# Side-chain mutations in a nanobody designed against an Owenweeksia protein

The nanobody covered a surface formed by an edge of strand and several neighbouring loops, where aromatic and aliphatic side chains lay among polar groups. This surface belonged to a type 1 periplasmic binding fold superfamily protein from Owenweeksia hongkongensis, possibly represented here by a single domain. Binding was never measured, and every structure and outcome below came from prediction.

Target sequence: MRGLFIIIVFSSLFSCSKDEDQLSEVPSLELISIGPNSVVQFEDSVVIRLAYEDGDGDLGGFPADSVNLFVVDNRNGVPFEFRIQELVPGGAEVPIKGTLSITLQNLFLTGNGSQENATFNIYAYDRAGNKSNVVKTPGVTVLE

Starting nanobody sequence: EVQLVESGGGLVQAGGSLRLSCVASGITLKKRALAWYRQPPGNERDWVATIKLDYTQYADSVKGRFTVSRDNAKNTLYLQMNSLEPEDTATYYCWDMSNDIWGQGTLVTVSS

Folding the sequences together gives this model.
Amino acid sequence: MRGLFIIIVFSSLFSCSKDEDQLSEVPSLELISIGPNSVVQFEDSVVIRLAYEDGDGDLGGFPADSVNLFVVDNRNGVPFEFRIQELVPGGAEVPIKGTLSITLQNLFLTGNGSQENATFNIYAYDRAGNKSNVVKTPGVTVLE
Amino acid sequence: EVQLVESGGGLVQAGGSLRLSCVASGITLKKRALAWYRQPPGNERDWVATIKLDYTQYADSVKGRFTVSRDNAKNTLYLQMNSLEPEDTATYYCWDMSNDIWGQGTLVTVSS
């Protein structure tokens, strides 16, 4: 008597359920890179590269006078504010992933010393008002 | 003794203008990183504007309407607020980031 081993099709059913739930509405961000490791105040820029995923494609396409991406300087709590451009032609609501590059200009020393270590907290809102996870960067040295 | 003292707040109609002042004593403002923050009723303090040397930076919500400036001879930080909206109603604070010193605040109420 050989029993039919039904290998339970958990992977296919499980995949369908999880993919639908994980793709649906909350944007996610991941740090790819930040550099250079040090900058001279007011002279050098910092470039941040982020990977994004958004299950309903509404992370970009805000009105031209709106901002939805925030890079908070942890030295003083002051945000750099950015607008994510349209990521899907015509604003279609489809799953998206990709990369963003952000340039921080005009960093400066906030205290009286000759150098500081700056870290940043990064998050975004989609058009539905969902907040992404918060990404924290490694330090960048700000020099006099 | 280091002090920052704000003034110039008050009641103004929507579309109106006010200029806030922050007079410093015990320190010289010239080279310091300085900011304006505001606290709407029942809410957290929000960043408004920053100045260091000739560099200025504004929150998107006030850009084009507000101007931060410093008069080194008077040791005074200013915030010129134009085209005021009811959403600008808040207590406004000046902040010396270099010494981590705040003023006491000045209330601005914008009526519709």

Residues were numbered sequentially along each chain, without an antibody numbering scheme. At the outset, the binder's A33 in CDR1 and T50, K52 and Y55 in CDR2 gathered around target F108. Framework W47 lay against target V78 and P79, while CDR3 reached the target's N76, T110 and G111. This design served as the first running best.

(1) Between the running best and the A33->T/S98->V variant, the running best was predicted to be by far the better binder. A33 had rested against target F108 and T110, while S98 in CDR3 had hydrogen-bonded to the T110 backbone and touched G111. The variant had no reliable docking position. Both mutations added a branched side chain, which may have crowded these sites, but their effects could not be separated.

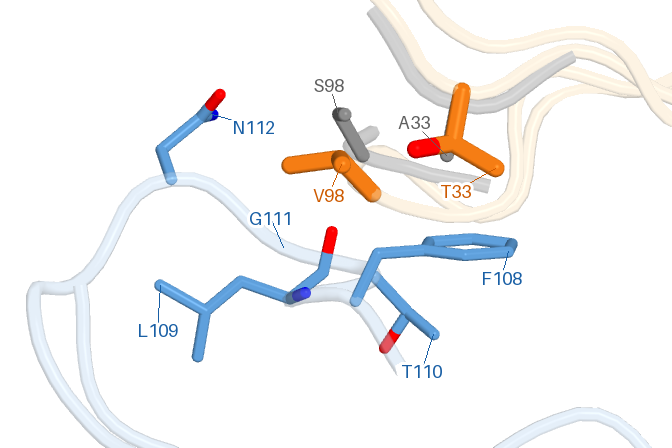
A33->T/S98->V overlaid on the earlier pose near target F108 and T110, with old side chains gray, new ones orange and target residues blue. Each close-up shows one of several predicted models, with close polar atoms joined by dashes; a bond that most other predictions lack is treated as absent in the text.

(2) With Y58->E/M97->S applied, modelled binding was greatly reduced. Y58 in CDR2 had only grazed target E81, whereas M97 in CDR3 had packed against target N76 and T110. No dependable complex emerged. Charge repulsion from E81 and the loss of methionine's packing were both plausible causes.

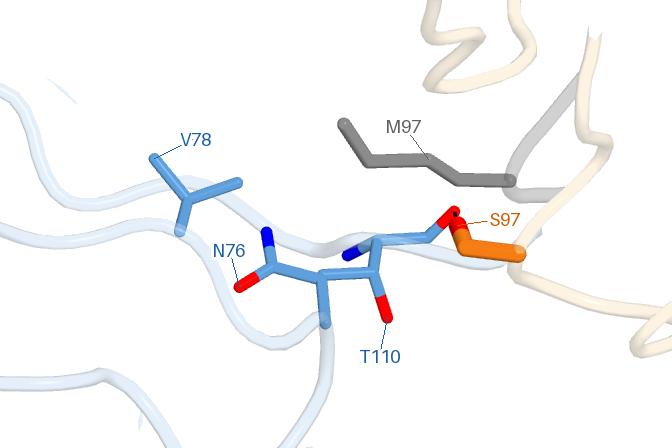
M97->S beside target N76, V78 and T110.

(3) Predicted affinity after S98->T fell sharply. Threonine retained a hydroxyl that could in principle bond to the target's T110 backbone, yet the complex could not be placed with confidence. This single mutation suggested that even an extra methyl group was poorly accommodated against the loop.

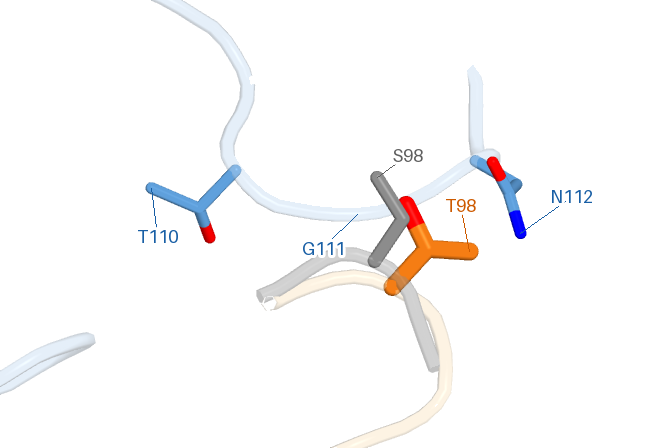
S98->T overlaid on the earlier pose, beside target T110, G111 and N112.

(4) The M97->I variant was expected to bind much less tightly than the running best. Isoleucine remained hydrophobic but replaced the flexible chain touching target N76 and T110 with a shorter, branched one. The pose became uncertain, so hydrophobicity alone apparently did not suffice in this sequence background.

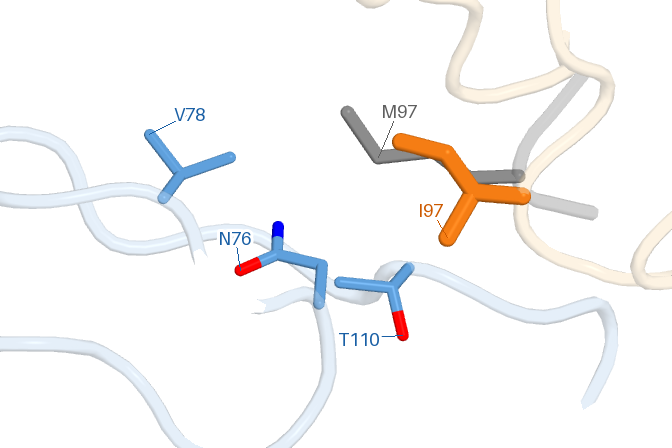
M97->I beside target N76, V78 and T110.

(5) For S98->Y, computed binding was far lower. A large aromatic ring replaced the small side chain that had bonded to target T110, and no convincing arrangement was found. Tyrosine's hydroxyl lies much farther from the main chain than serine's and probably could not stand in for it.

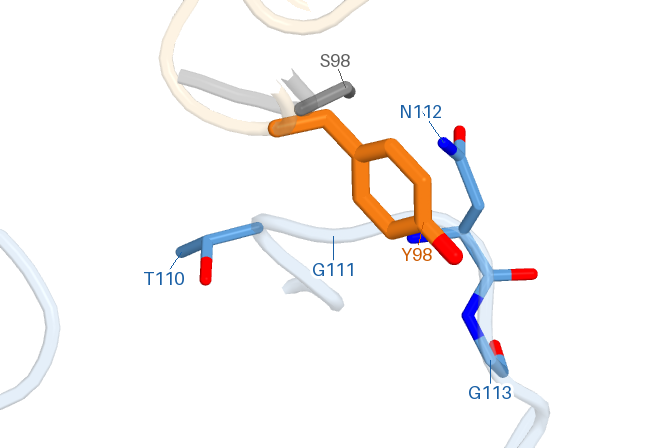
S98->Y overlaid on the earlier pose, beside target residues T110 to G113.

(6) Carrying Y55->K/W95->H, the binder was predicted to attach much less firmly. Y55 had packed against target F42, N106 and F108, and W95 in CDR3 against target N76. The variant lacked a trustworthy pose. Each mutation exchanged a broad aromatic face for a more polar side chain, and either could have been responsible.

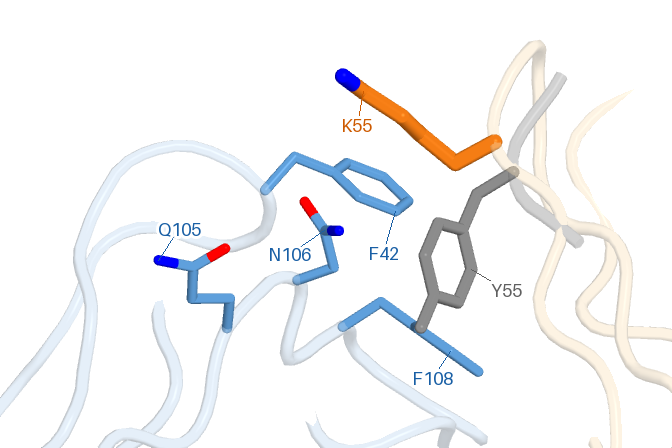
Y55->K beside target F42, N106 and F108.

(7) Of the running best and the L53->G variant, the better predicted binder was the variant. L53 in CDR2 had merely brushed target F42, and glycine made no consistent contact, so the contacts did not explain the gain. Glycine's backbone freedom may have helped the loop settle. L53->G was carried forward in the new running best.

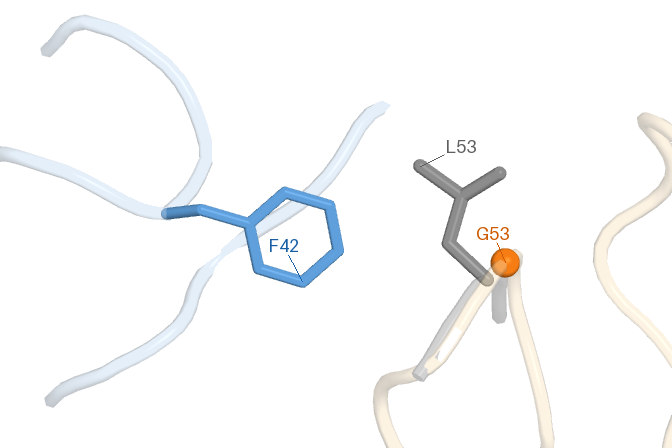
L53->G near target F42.

(8) With Y58->H/S98->N applied, binding was predicted to be greatly weakened. In the running best, Y58 had no persistent target contact, but S98 still bonded to the backbone of target T110. The variant could not be docked reliably. Its result matched those of the other larger residues at position 98, although a contribution from H58 could not be excluded.

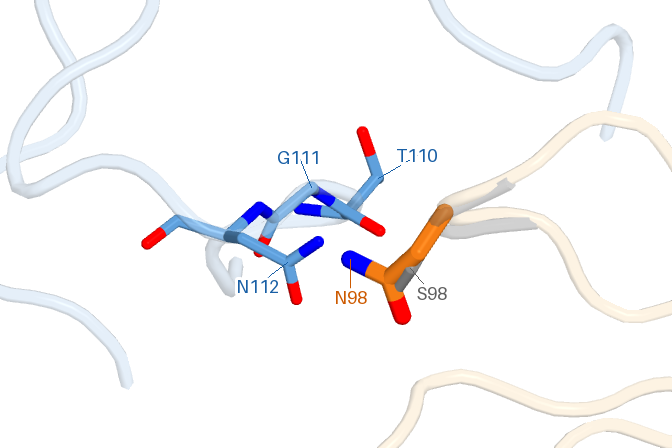
S98->N overlaid on the earlier pose, beside target T110, G111 and N112.

(9) Modelled affinity after Y55->I/Y58->I dropped steeply. Of these two CDR2 tyrosines, only Y55 had steadily engaged the target, at F42, N106 and F108. No well-defined complex remained. Isoleucine may have been a poor substitute for a flat ring against the phenylalanines, though the accompanying mutation left this uncertain.

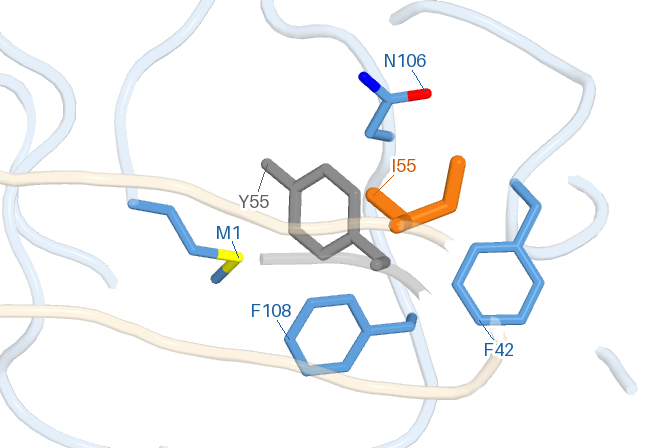
Y55->I beside target F42, N106 and F108.

(10) The Y55->S/Y58->S variant was expected to bind far more weakly than the running best. Serine kept a hydroxyl at both positions but removed the rings, including the one lying on target F42 and F108. Again the pose was unreliable. The hydroxyls alone seemed insufficient, but the loss could not be assigned to one position.

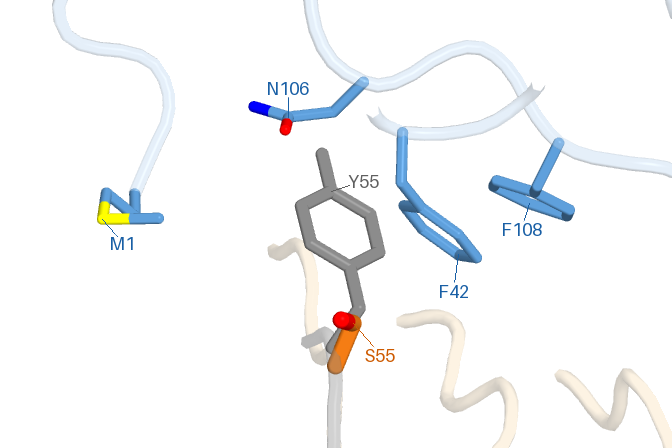
Y55->S overlaid on the earlier pose, beside target F42, N106 and F108.

(11) For Q57->R/M97->I, predicted binding was higher. Q57 in CDR2 had only skimmed target V78, P79, F80 and F108, whereas R57 hydrogen-bonded to the P79 backbone and packed against F80. Arginine suited such a site, with a long chain for packing and a tip that donates hydrogen bonds. I97 kept the contact with target N76 but not T110, and the binder's framework Y37 lost its bond to the N76 backbone. Since M97->I had fared badly in variant 4, R57 was the likelier source of the gain, although it was not tested alone and G53 was now present too. Both mutations entered the running best.

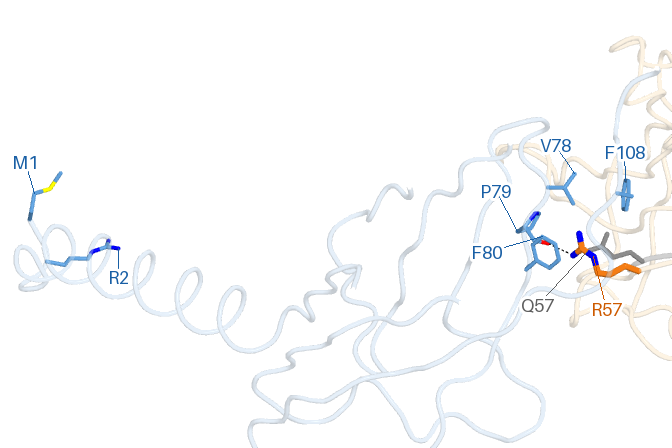
Q57->R beside target V78, P79, F80 and F108.

(12) Carrying Y55->F/R57->G, the binder was expected to hold the target much less firmly. Phenylalanine preserved the ring at position 55, but glycine removed the side chain that had engaged target P79 and F80. The prediction yielded no secure pose. Losing arginine was the more drastic chemical change, though this pair alone could not establish the cause.

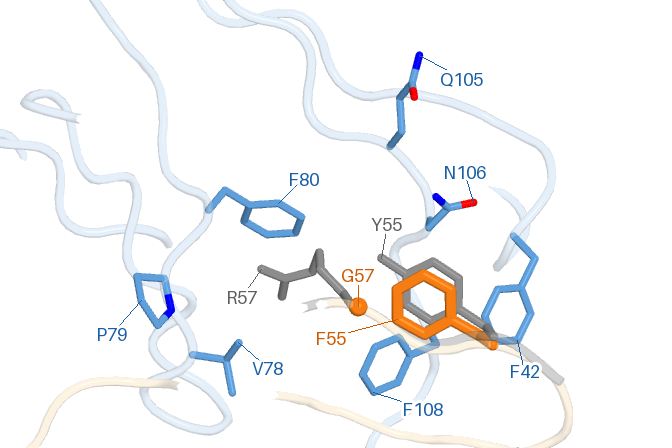
Y55->F/R57->G with target F42, P79, F80 and F108.

(13) Compared with the running best, the N99->D variant was the better binder in the prediction. Both the old and new side chains at this CDR3 position made only glancing contact with target N112. The added negative charge may have influenced the loop, but no new contact accounted for the improvement. N99->D was kept in the running best.

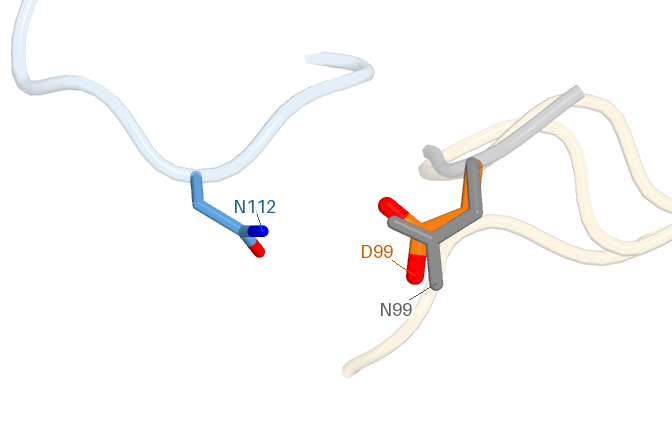
N99->D near target N112.

(14) With I97->V applied, computed binding was greatly reduced. Valine still packed against target N76, as isoleucine had, so the contacts offered no clear explanation. Being one carbon shorter, it may have filled the space less completely, consistent with the poor showing of the variant containing S97.

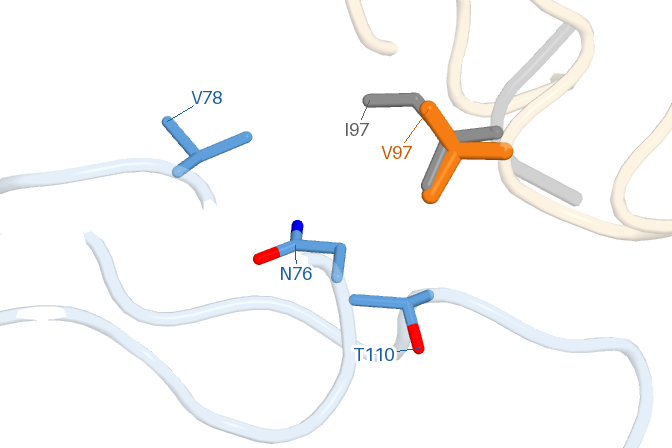
I97->V beside target N76, V78 and T110.

(15) Predicted affinity after Y55->F was essentially unchanged. F55 packed against target F42, N106 and F108 just as tyrosine had, indicating that the hydroxyl was dispensable. This also pointed to R57->G as the damaging mutation in variant 12, although that variant had lacked D99. The running best retained Y55.

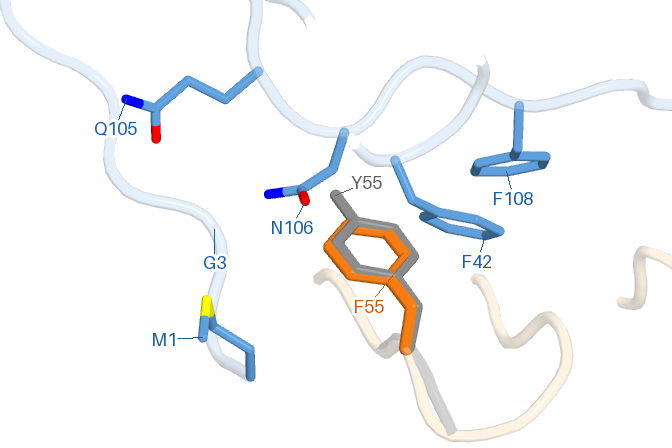
Y55->F beside target F42, N106 and F108.

(16) The A59->H variant was expected to bind far less tightly than the running best. A59 in CDR2 had made only marginal contact with target E81, and histidine left the complex without a credible pose. The larger ring may have disturbed the binder's adjacent D60, which touched target V67 and bonded through its backbone to E81.

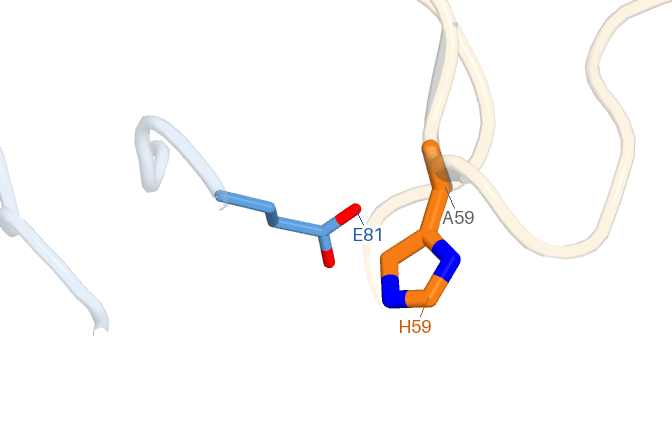
A59->H overlaid on the earlier pose, beside target E81.

The best design overall was variant 13, which combined L53->G/Q57->R/M97->I/N99->D. It was predicted to bind far better than the starting nanobody, with a confidently modelled interface.

Final nanobody sequence: EVQLVESGGGLVQAGGSLRLSCVASGITLKKRALAWYRQPPGNERDWVATIKGDYTRYADSVKGRFTVSRDNAKNTLYLQMNSLEPEDTATYYCWDISDDIWGQGTLVTVSS

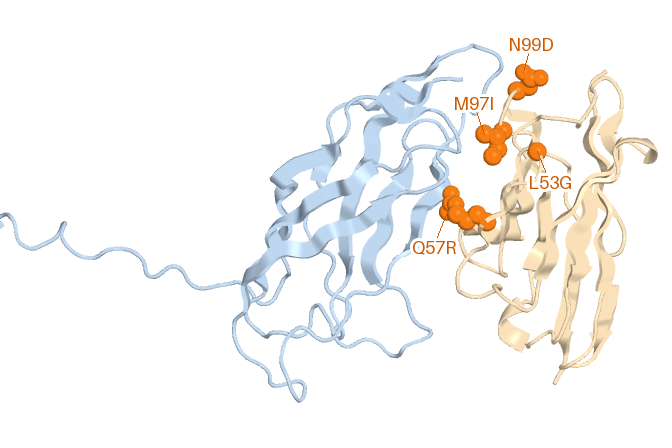
The final complex, with the target pale blue, the binder pale orange and side chains that differ from the start shown as orange spheres.

The predictions favored an aromatic ring, tyrosine or phenylalanine, at binder position 55 against target F42 and F108, and arginine at 57 against target P79 and F80. At the target's T110 loop they favored serine at 98, since every variant with a larger residue there fared much worse. Against target N76, position 97 took isoleucine in preference to valine, but isoleucine was tolerated only alongside G53 and R57. Glycine at 53 and aspartate at 99 helped without forming clear contacts.

The binder's A33, W47, T50, K52, D60 and W95 completed the interface, with K52 bonding to the target's L109 backbone, though none was mutated alone. The predictions argued against enlarging position 98, placing histidine at 59, or stripping the side chain from 57. Replacing Y58 or the ring at 55 also called for caution, although those losses were seen only in paired mutations.